# Substitutions in a nanobody against a DUF2268 protein

Our target is a DUF2268 domain-containing protein from Candidatus Saccharibacteria.

Here is its sequence: MNKVNILLTEANGNLSDKRKMIMDAVRAAEEYAFPKLKIDWDIDVLVTNRVPMIIPENGAGGYTFSADFIRINIDDNKATRNLISETLVHEFCHAARWGKNDEWGNSLFNGLIFEGLACTLEADFVKNKSEKSLFIKTVLERSDDENKKILNLIQNKLDANEYNYNEIFFNGNDELPRWSGYSLGYYLVKKYLEKTNKKIEDAFADKYAEFKIVL

And here is the starting nanobody, numbered sequentially along the chain: EVQLLESGGGEVQPGGSLRLSCAASGFTVSEAYMSWYRQAPGKQREWVSTISFDGFKKYAESVKGRFTISRDNAKNTLYLQMSSLRAEDTAVYYCAKQSRYASSPRRGVLSWGQGTLVTVKP

Modelled complex:
């Protein structure tokens, strides 16, 4: 009943020889995520090479506008079926949470949990695959001790609504490695699932305050 | 330095209209994801609408069909045209610059304006 409507920007011709690969990638992500997250509404997925906001090593990046609209940006020379699927699984977690949890809060802690939940689903999707993005490999390989160091560096900012989002989540700085917010978020969600004995499909819509038990 | 200056708030009767403006400096509005948020007394700040740098617009369900986000690139200004206003639209409205790296309008606000009050009489 529910389905993904797949839209491609095709006017410049650059995606025409990749249409089947893109469609297969989106369907693979849908088949994984929709039953697991119990998404019971339609989602539009726009795939485009006309927006350069990507993780360069992945050749892909994603943006969830709402519970029912996702854009996947690709580098059509680098993107693979599996990397598109992986990126979209991450975004489906956001869309599912958007549709099932109406909480709003722009704190650093909430951002860590928001991205940590999506990284958890993404990691589950790729766990038995030989092809994984550099992004998810970095998140998975960052040790508990490294994430504890990241937490110590930013813990006084957890309740702040204004913080350097780009440094914490993407670029890093002299003290924070690249993607610190994603790996720390993944670590915190992992601790939450262990403490509560929940699977991601039971926790992805839990209220932000519930996750504070891991601090 | 990024600055966001909202204006255009005020008192209005139910069913009325207002146009909010957000004058931006320190960056180019057409190269950013720009959003409107609102915060009613005693409630959390909530997302209202986003316009992407490529012009795509999205709205919260509660305002869809009544509010229109737009921008004027020559004036470096973001707008929110509000119509069919209801008492539940009463809030302080905030202009926001989003991170281009954020994966959702709920996340990654880099800068907030000071806000402009909209009051819809009961």
């Amino acid at each position: 009943m529910n389905k993904v409507n797949i839209l491609l920007t095709e006017a410049n011709g650059n995606l025409s020889d990749k249409r089947k690969m893109i469609m297969d990638a989106v369907r693979a992500a849908e088949e994984y995520a929709f039953p697991k997250l119990k998404i019971d509404w339609d989602i539009d997925v726009l795939v485009t090479n006309r927006v350069p906001m990507i993780i360069p090593e992945n050749g892909a990046g994603g943006y969830t506008f709402s519970a029912d609209f996702i854009r996947i940006n690709i580098d059509d020379n680098k993107a693979t079926r599996n990397l598109i699927s992986e990126t979209l699984v991450h975004e489906f977690c956001h869309a599912a949470r958007w549709g099932k949890n109406d909480e709003w809060g722009n704190s650093l802690f909430n951002g860590l949990i928001f991205e940590g939940l999506a990284c958890t689903l993404e990691a589950d999707f790729v766990k038995n695959k030989s092809e994984k993005s550099l992004f998810i490999k970095t998140v998975l390989e960052r040790s508990d001790d490294e994430n504890k160091k990241i937490l110590n560096l930013i813990q006084n900012k957890l309740d702040a609504n204004e913080y350097n989002y780009n440094e914490i989540f993407f670029n890093g700085n002299d003290e924070l490695p690249r993607w610190s917010g994603y790996s720390l978020g993944y670590y915190l969600v992992k601790k939450y699932l262990e403490k509560t004995n929940k699977k991601i499909e039971d926790a992805f819509a839990d209220k932000y305050a519930e996750f504070k038990i891991v601090l | 330095e990024v600055q966001l200056l909202e204006s255009g708030g005020g008192e209005v009767q139910p069913g009325g209209s207002l146009r909010l403006s957000c004058a931006a400096s320190g960056f180019t509005v057409s190269e950013a994801y720009m959003s409107w948020y609102r915060q009613a007394p005693g409630k959390q700040r909530e997302w209202v609408s986003t316009i992407s740098f490529d012009g795509f617009k999205k709205y919260a369900e509660s305002v869809k069909g009544r509010f229109t986000i737009s921008r004027d690139n020559a004036k470096n200004t973001l707008y929110l045209q509000m119509s069919s206003l209801r008492a539940e639209d009463t809030a302080v409205y905030y202009c926001a610059k989003q991170s281009r790296y954020a994966s959702s309008p709920r996340r990654g606000v880099l800068s907030w304006g000071q806000g402009t009050l909209v009051t819809v009489k009961p």

Every structure and outcome that follows is a computed prediction, and none has been measured in the laboratory.

## Trial 1: phenylalanine in place of Asp54

We begin in the binder's CDR2 loop, with phenylalanine in place of Asp54, and the modelled interaction gets weaker. A small acidic side chain has become a large aromatic one, but neither version can be placed reliably on the target, so we have no contacts to explain the result. The starting design remains the parent, meaning the best design so far.

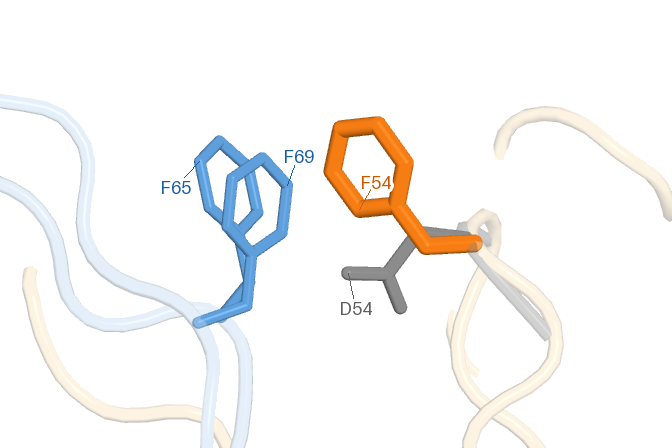
Phenylalanine (orange) in place of Asp54 (gray), with target Phe65 and Phe69 (blue) and the parent laid onto the variant's pose. Only one of the repeated predictions is pictured each time, with dashes for its possible hydrogen bonds; the description keeps to bonds found in a majority of the models.

## Trial 2: isoleucine in place of Pro105

Over in CDR3, isoleucine in place of Pro105 is disfavored by the calculation. Proline restricts the backbone, so losing it may change the loop's shape. That is only a guess, because the binder's position is uncertain both before and after. We keep the proline.

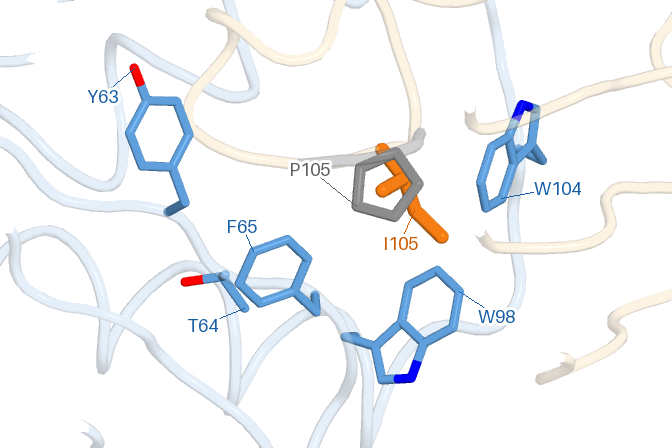
Isoleucine in place of Pro105, with target Tyr63, Phe65, Trp98 and Trp104.

## Trial 3: isoleucine, glutamine and tryptophan in place of Tyr101, Ser103 and Ser104

Now take three CDR3 substitutions together: isoleucine in place of Tyr101, glutamine in place of Ser103 and tryptophan in place of Ser104. This variant is predicted to bind worse. Two small serines give way to bulkier residues, but we still lack a dependable pose and cannot single out any one change. The parent stays.

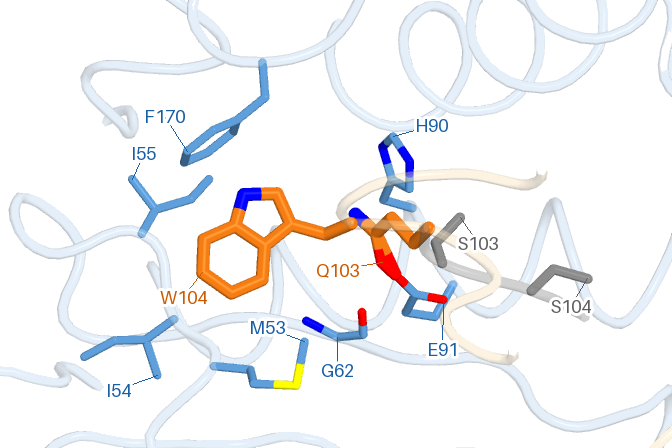
Glutamine and tryptophan in place of Ser103 and Ser104, with target Met53, His90, Glu91 and Phe170.

## Trial 4: methionine, isoleucine and aspartate in place of Ser35, Arg107 and Leu110

With methionine in place of Ser35 in CDR1, plus isoleucine in place of Arg107 and aspartate in place of Leu110 in CDR3, the modelled interaction gets stronger. We also get a pose worth reading. The binder's Ile107 rests against Phe114 and Glu115 on a target helix, Asp110 just grazes target Asn166, and Met35 makes no consistent contact. Isoleucine is a plausible partner for a phenylalanine ring, but the credit belongs to the set, and all three go forward.

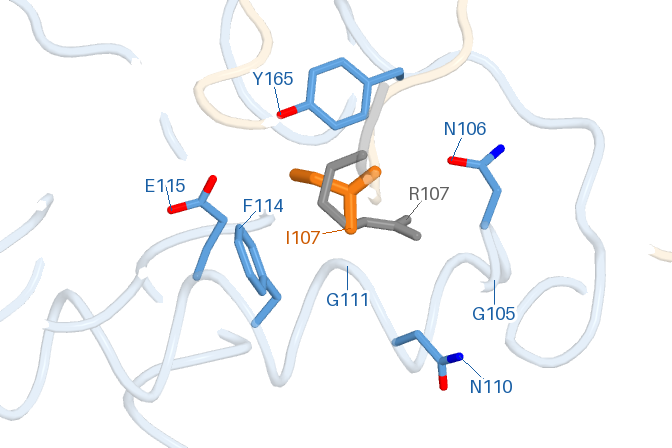
Isoleucine in place of Arg107, with target Gly111, Phe114 and Glu115.

## Trial 5: tyrosine in place of Ala32

Tyrosine in place of Ala32, in CDR1, is expected to enhance affinity. Neither side chain touches the target consistently, so the contacts don't tell us why. The ring might support the binder's own loops. Tyr32 joins the parent.

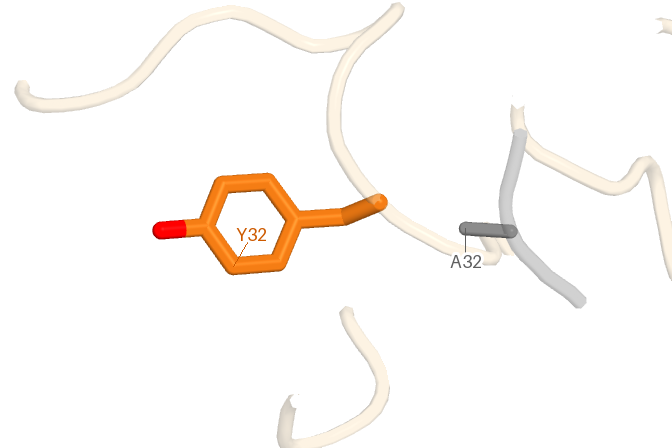
Tyrosine in place of Ala32, with no target residue near enough to draw.

## Trial 6: valine in place of Lys58

Put valine in place of Lys58, in CDR2, and the design is predicted to bind far better. The lysine only brushes target Phe65 and Ser66, whereas valine settles against the ring of Phe65. A compact nonpolar side chain probably suits that surface better than a long, charged one.

Notice what happens in the binder's framework, too. Gln44 gains a hydrogen bond to target Asn110, Arg45 pairs its backbone with that of target Asn106, and Glu46 meets target Trp104, although Ile107 loses touch with target Glu115. The large gain may therefore reflect a better fit across the interface. We carry Val58 forward.

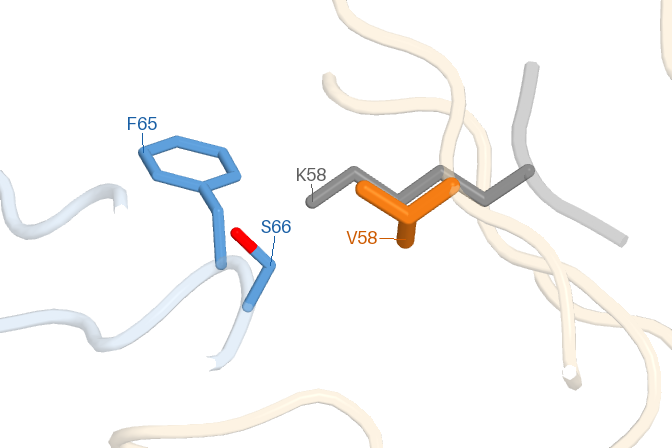
Valine in place of Lys58, with target Phe65 and Ser66.

## Trial 7: valine in place of Ser103

Back in CDR3, the calculation disfavors valine in place of Ser103. Both residues make a backbone hydrogen bond with Thr64 on a target strand. Serine also hydrogen-bonds to target His94 and Glu115, while valine merely leans on His94. Elsewhere, the binder's Ile107 regains target Glu115, and its Tyr101 loses a hydrogen bond to target Asn171. A branched, greasy side chain may be a poor match for this polar spot, and serine stays.

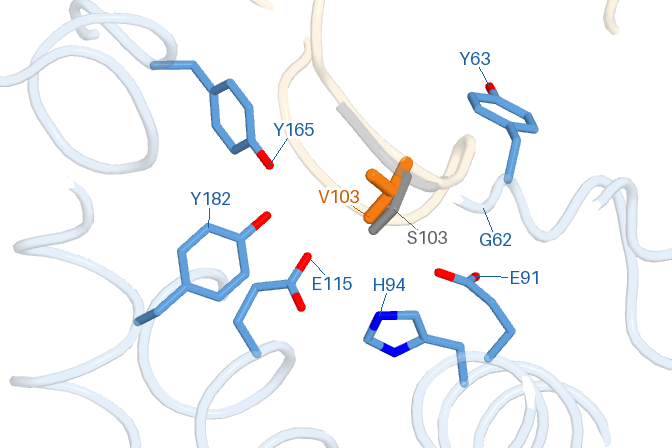
Valine in place of Ser103, with target Tyr63, Glu91, His94 and Glu115.

## Trial 8: isoleucine in place of Tyr101

On its own, isoleucine in place of Tyr101 leaves predicted binding about the same. This CDR3 position still lies against target Asn166 and Phe170, but gives up Asn171, hydrogen bond included. Meanwhile the binder's Ala60 picks up target Trp104, and its Arg106 loses target Phe114. The tyrosine's hydrogen bond seems dispensable, or its loss is offset. With nothing gained, we keep the parent.

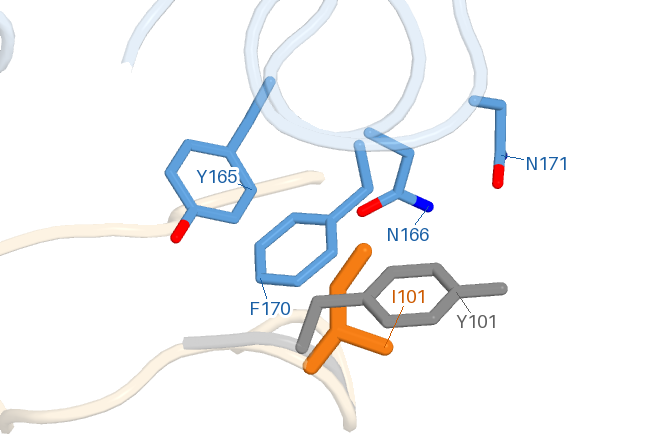
Isoleucine in place of Tyr101, with target Tyr165, Asn166, Phe170 and Asn171.

## Trial 9: tyrosine in place of Arg106

Tyrosine in place of Arg106, also in CDR3, is favored by the calculation. The arginine lies against the target's Trp98, Trp104 and Phe114 and hydrogen-bonds to the backbone of target Asn101 and Glu103, but it brings a positive charge close to target Arg97. Tyrosine keeps those aromatic partners and sheds both the hydrogen bonds and the charge. We can infer that a neutral ring suits this patch better.

The binder's Gln44 also gains contact with target Asn106 and a hydrogen bond to target Ser107, while Ile107 leaves target Phe169. This variant becomes the parent.

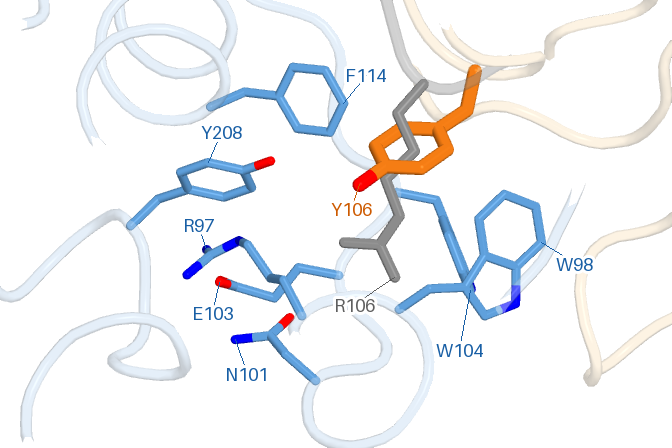
Tyrosine in place of Arg106, with target Arg97, Trp98, Trp104 and Phe114.

## Trial 10: aspartate in place of Pro105

With aspartate in place of Pro105, the modelled interaction gets much weaker. In the parent, this CDR3 proline nestles among target Tyr63, Phe65 and Trp98. The variant no longer has a trustworthy pose at all. Burying a carboxylate among those rings would probably be costly, and the loop may also miss proline's stiffness. Pro105 stays.

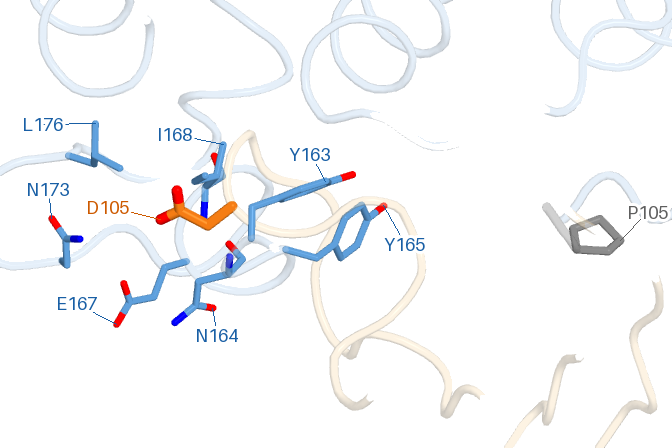
Aspartate in place of Pro105, with the variant laid onto the parent's pose and target Tyr163, Tyr165, Glu167 and Ile168 drawn.

## Trial 11: arginine in place of Ser103

Arginine in place of Ser103 makes little difference to expected affinity. The CDR3 backbone still pairs with target Thr64, but the hydrogen bond to target Glu115 is gone, so that bond appears not to be essential. Compare this with valine: the position may accept a flexible polar side chain more readily than a branched nonpolar one. The parent is unchanged.

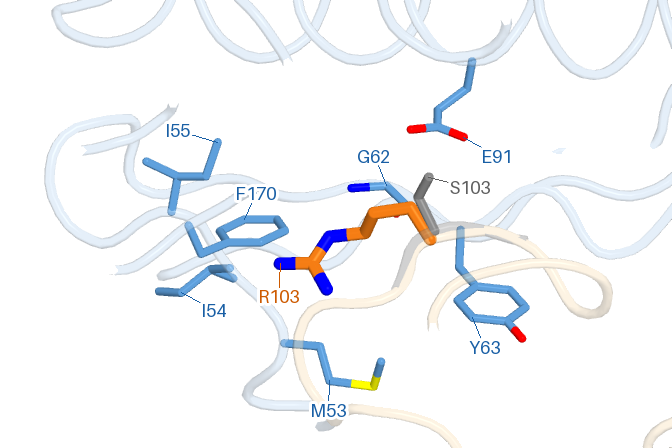
Arginine in place of Ser103, with target Met53, Tyr63, Glu91 and Phe170.

## Trial 12: proline, arginine and threonine in place of Ser103, Ser104 and Tyr106

Combine proline in place of Ser103, arginine in place of Ser104 and threonine in place of Tyr106, and the design is predicted to bind far worse. Pro103 keeps the backbone bond to target Thr64 but loses the bond to Glu115. Arg104 lies against target Thr64, Trp98 and Phe114, without the parent's hydrogen bonds from this position to Tyr63 and Thr64. Thr106 no longer reaches target Phe114, and the framework's Gln44 lets go of target Asn106 and Ser107. We cannot divide the blame among these CDR3 substitutions, and none is kept.

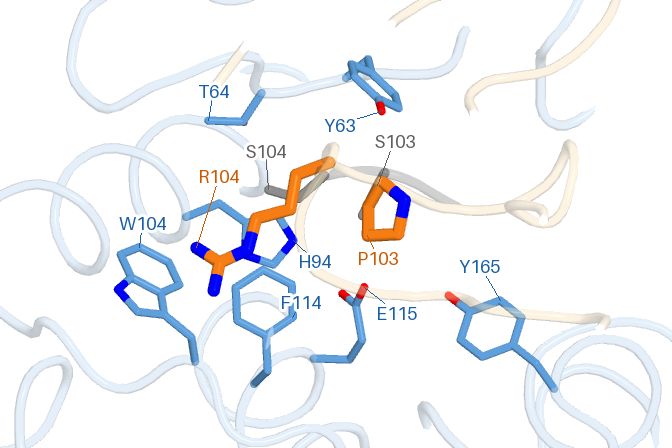
Proline and arginine in place of Ser103 and Ser104, with target Tyr63, Thr64, Phe114 and Glu115.

## Trial 13: valine in place of Ile107

The calculation is roughly indifferent to valine in place of Ile107. The shorter CDR3 side chain holds on to target Phe114 but loses Gly111, and the binder's Gln44 drops its hydrogen bond to target Asn110. Nonpolar contact with Phe114 may be most of what this position needs. Isoleucine remains in the parent.

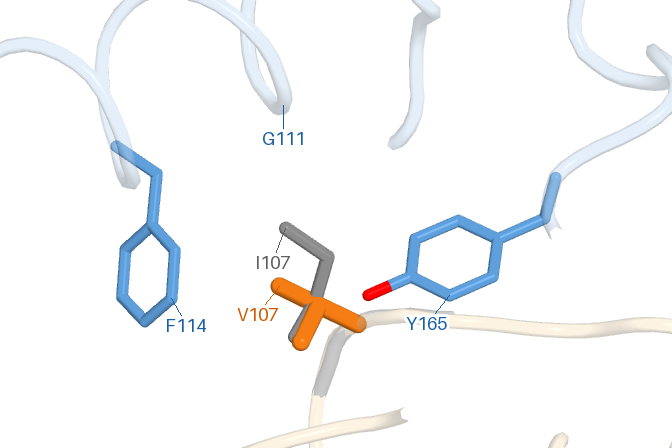
Valine in place of Ile107, with target Gly111, Phe114 and Tyr165.

## Trial 14: tryptophan, threonine and glutamate in place of Ala102, Ser103 and Tyr106

Together, tryptophan in place of Ala102, threonine in place of Ser103 and glutamate in place of Tyr106 are expected to reduce affinity sharply. Parts of CDR3 look comfortable. Trp102 rests on target Tyr165, which alanine only skims, Thr103 hydrogen-bonds to target Thr64, His94 and Glu115, and Arg100 gains target Met53.

But Glu106 loses target Trp98. In the framework, Gln44 parts from target Asn106 and Ser107, and Trp47 loses its backbone bond with target Trp104. A charge in the aromatic patch is a reasonable suspect, though this trial doesn't isolate it. We keep the parent.

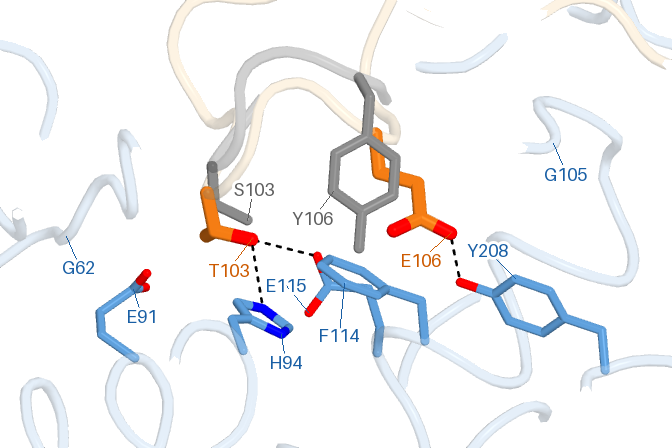
Threonine and glutamate in place of Ser103 and Tyr106, with target His94, Phe114, Glu115 and Tyr208.

## Trial 15: arginine in place of Ser104

Taken alone, arginine in place of Ser104 is strongly disfavored by the calculation. It keeps this CDR3 position's backbone hydrogen bond to target Tyr63 and its contact with Phe114, and even adds a salt bridge to target Glu115. However, serine's hydrogen bond to the backbone of target Thr64 disappears, and the binder's Gln44 loses target Gly105, Asn106 and Ser107. Arginine is probably too bulky here, at a cost the salt bridge cannot repay. Ser104 stays.

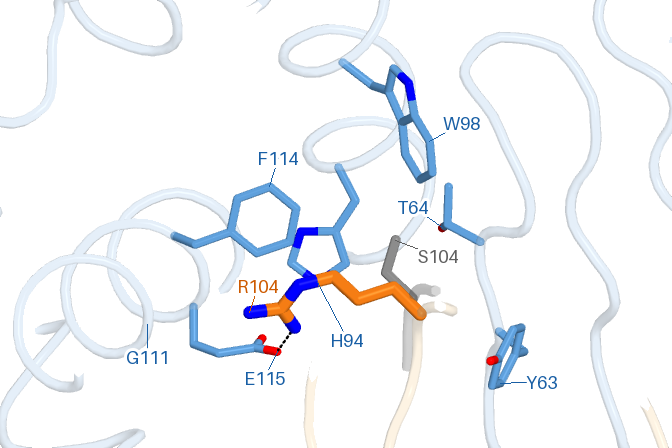
Arginine in place of Ser104, with target Tyr63, Thr64, Phe114 and Glu115.

## Trial 16: tyrosine in place of Val109

Tyrosine in place of Val109 makes the modelled interaction far weaker. This CDR3 valine has only glancing contact with target Tyr163 and Tyr165, yet with tyrosine the binder cannot be positioned with confidence. Those light contacts don't explain so large a loss, though the ring might crowd the interface or reshape the loop. We retain valine.

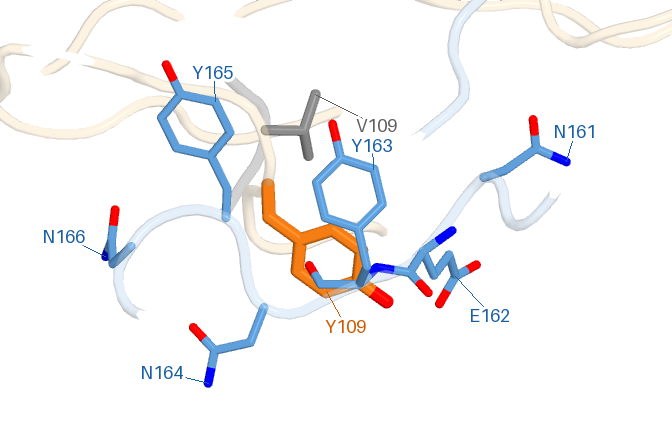
Tyrosine in place of Val109, with the variant laid onto the parent's pose and target Glu162, Tyr163 and Tyr165 drawn.

## The substitutions taken together

The best design of the series carries Tyr32, Met35, Val58, Tyr106, Ile107 and Asp110. It is predicted to bind far better than the starting nanobody, and its interface is modelled with confidence.

Here is its sequence: EVQLLESGGGEVQPGGSLRLSCAASGFTVSEYYMMWYRQAPGKQREWVSTISFDGFKVYAESVKGRFTISRDNAKNTLYLQMSSLRAEDTAVYYCAKQSRYASSPYIGVDSWGQGTLVTVKP

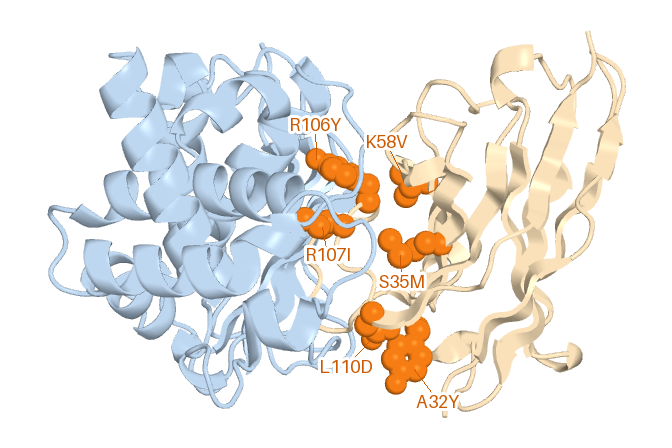
The whole final complex, with the target pale blue, the binder pale orange and the side chains that differ from the start as orange spheres.

So what does this target want? The predictions favor uncharged side chains against its aromatic surface of Tyr63, Phe65, Trp98, Trp104 and Phe114. On the binder, that means proline at 105, a neutral ring at 106, isoleucine or valine at 107, and a compact nonpolar residue at 58, which touches target Trp98 in the final model. The binder's Tyr33, Trp47 and Phe56 add rings to the same surface.

They also favor a CDR3 backbone paired with target Thr64 at binder position 103, where serine or arginine will do, followed by a small serine at 104. Position 101 accepts tyrosine or isoleucine, and tyrosine is preferred to alanine at 32 for reasons the contacts don't reveal. The framework from Gln44 to Trp47 lies along the target loop from Trp104 to Ser107, and several large predicted losses come with fewer contacts there.

What the predictions steer us away from, on the binder, is charge at 58, 105 or 106, valine at 103, and bulk at 104 or 109, even when the bigger side chain offers a salt bridge.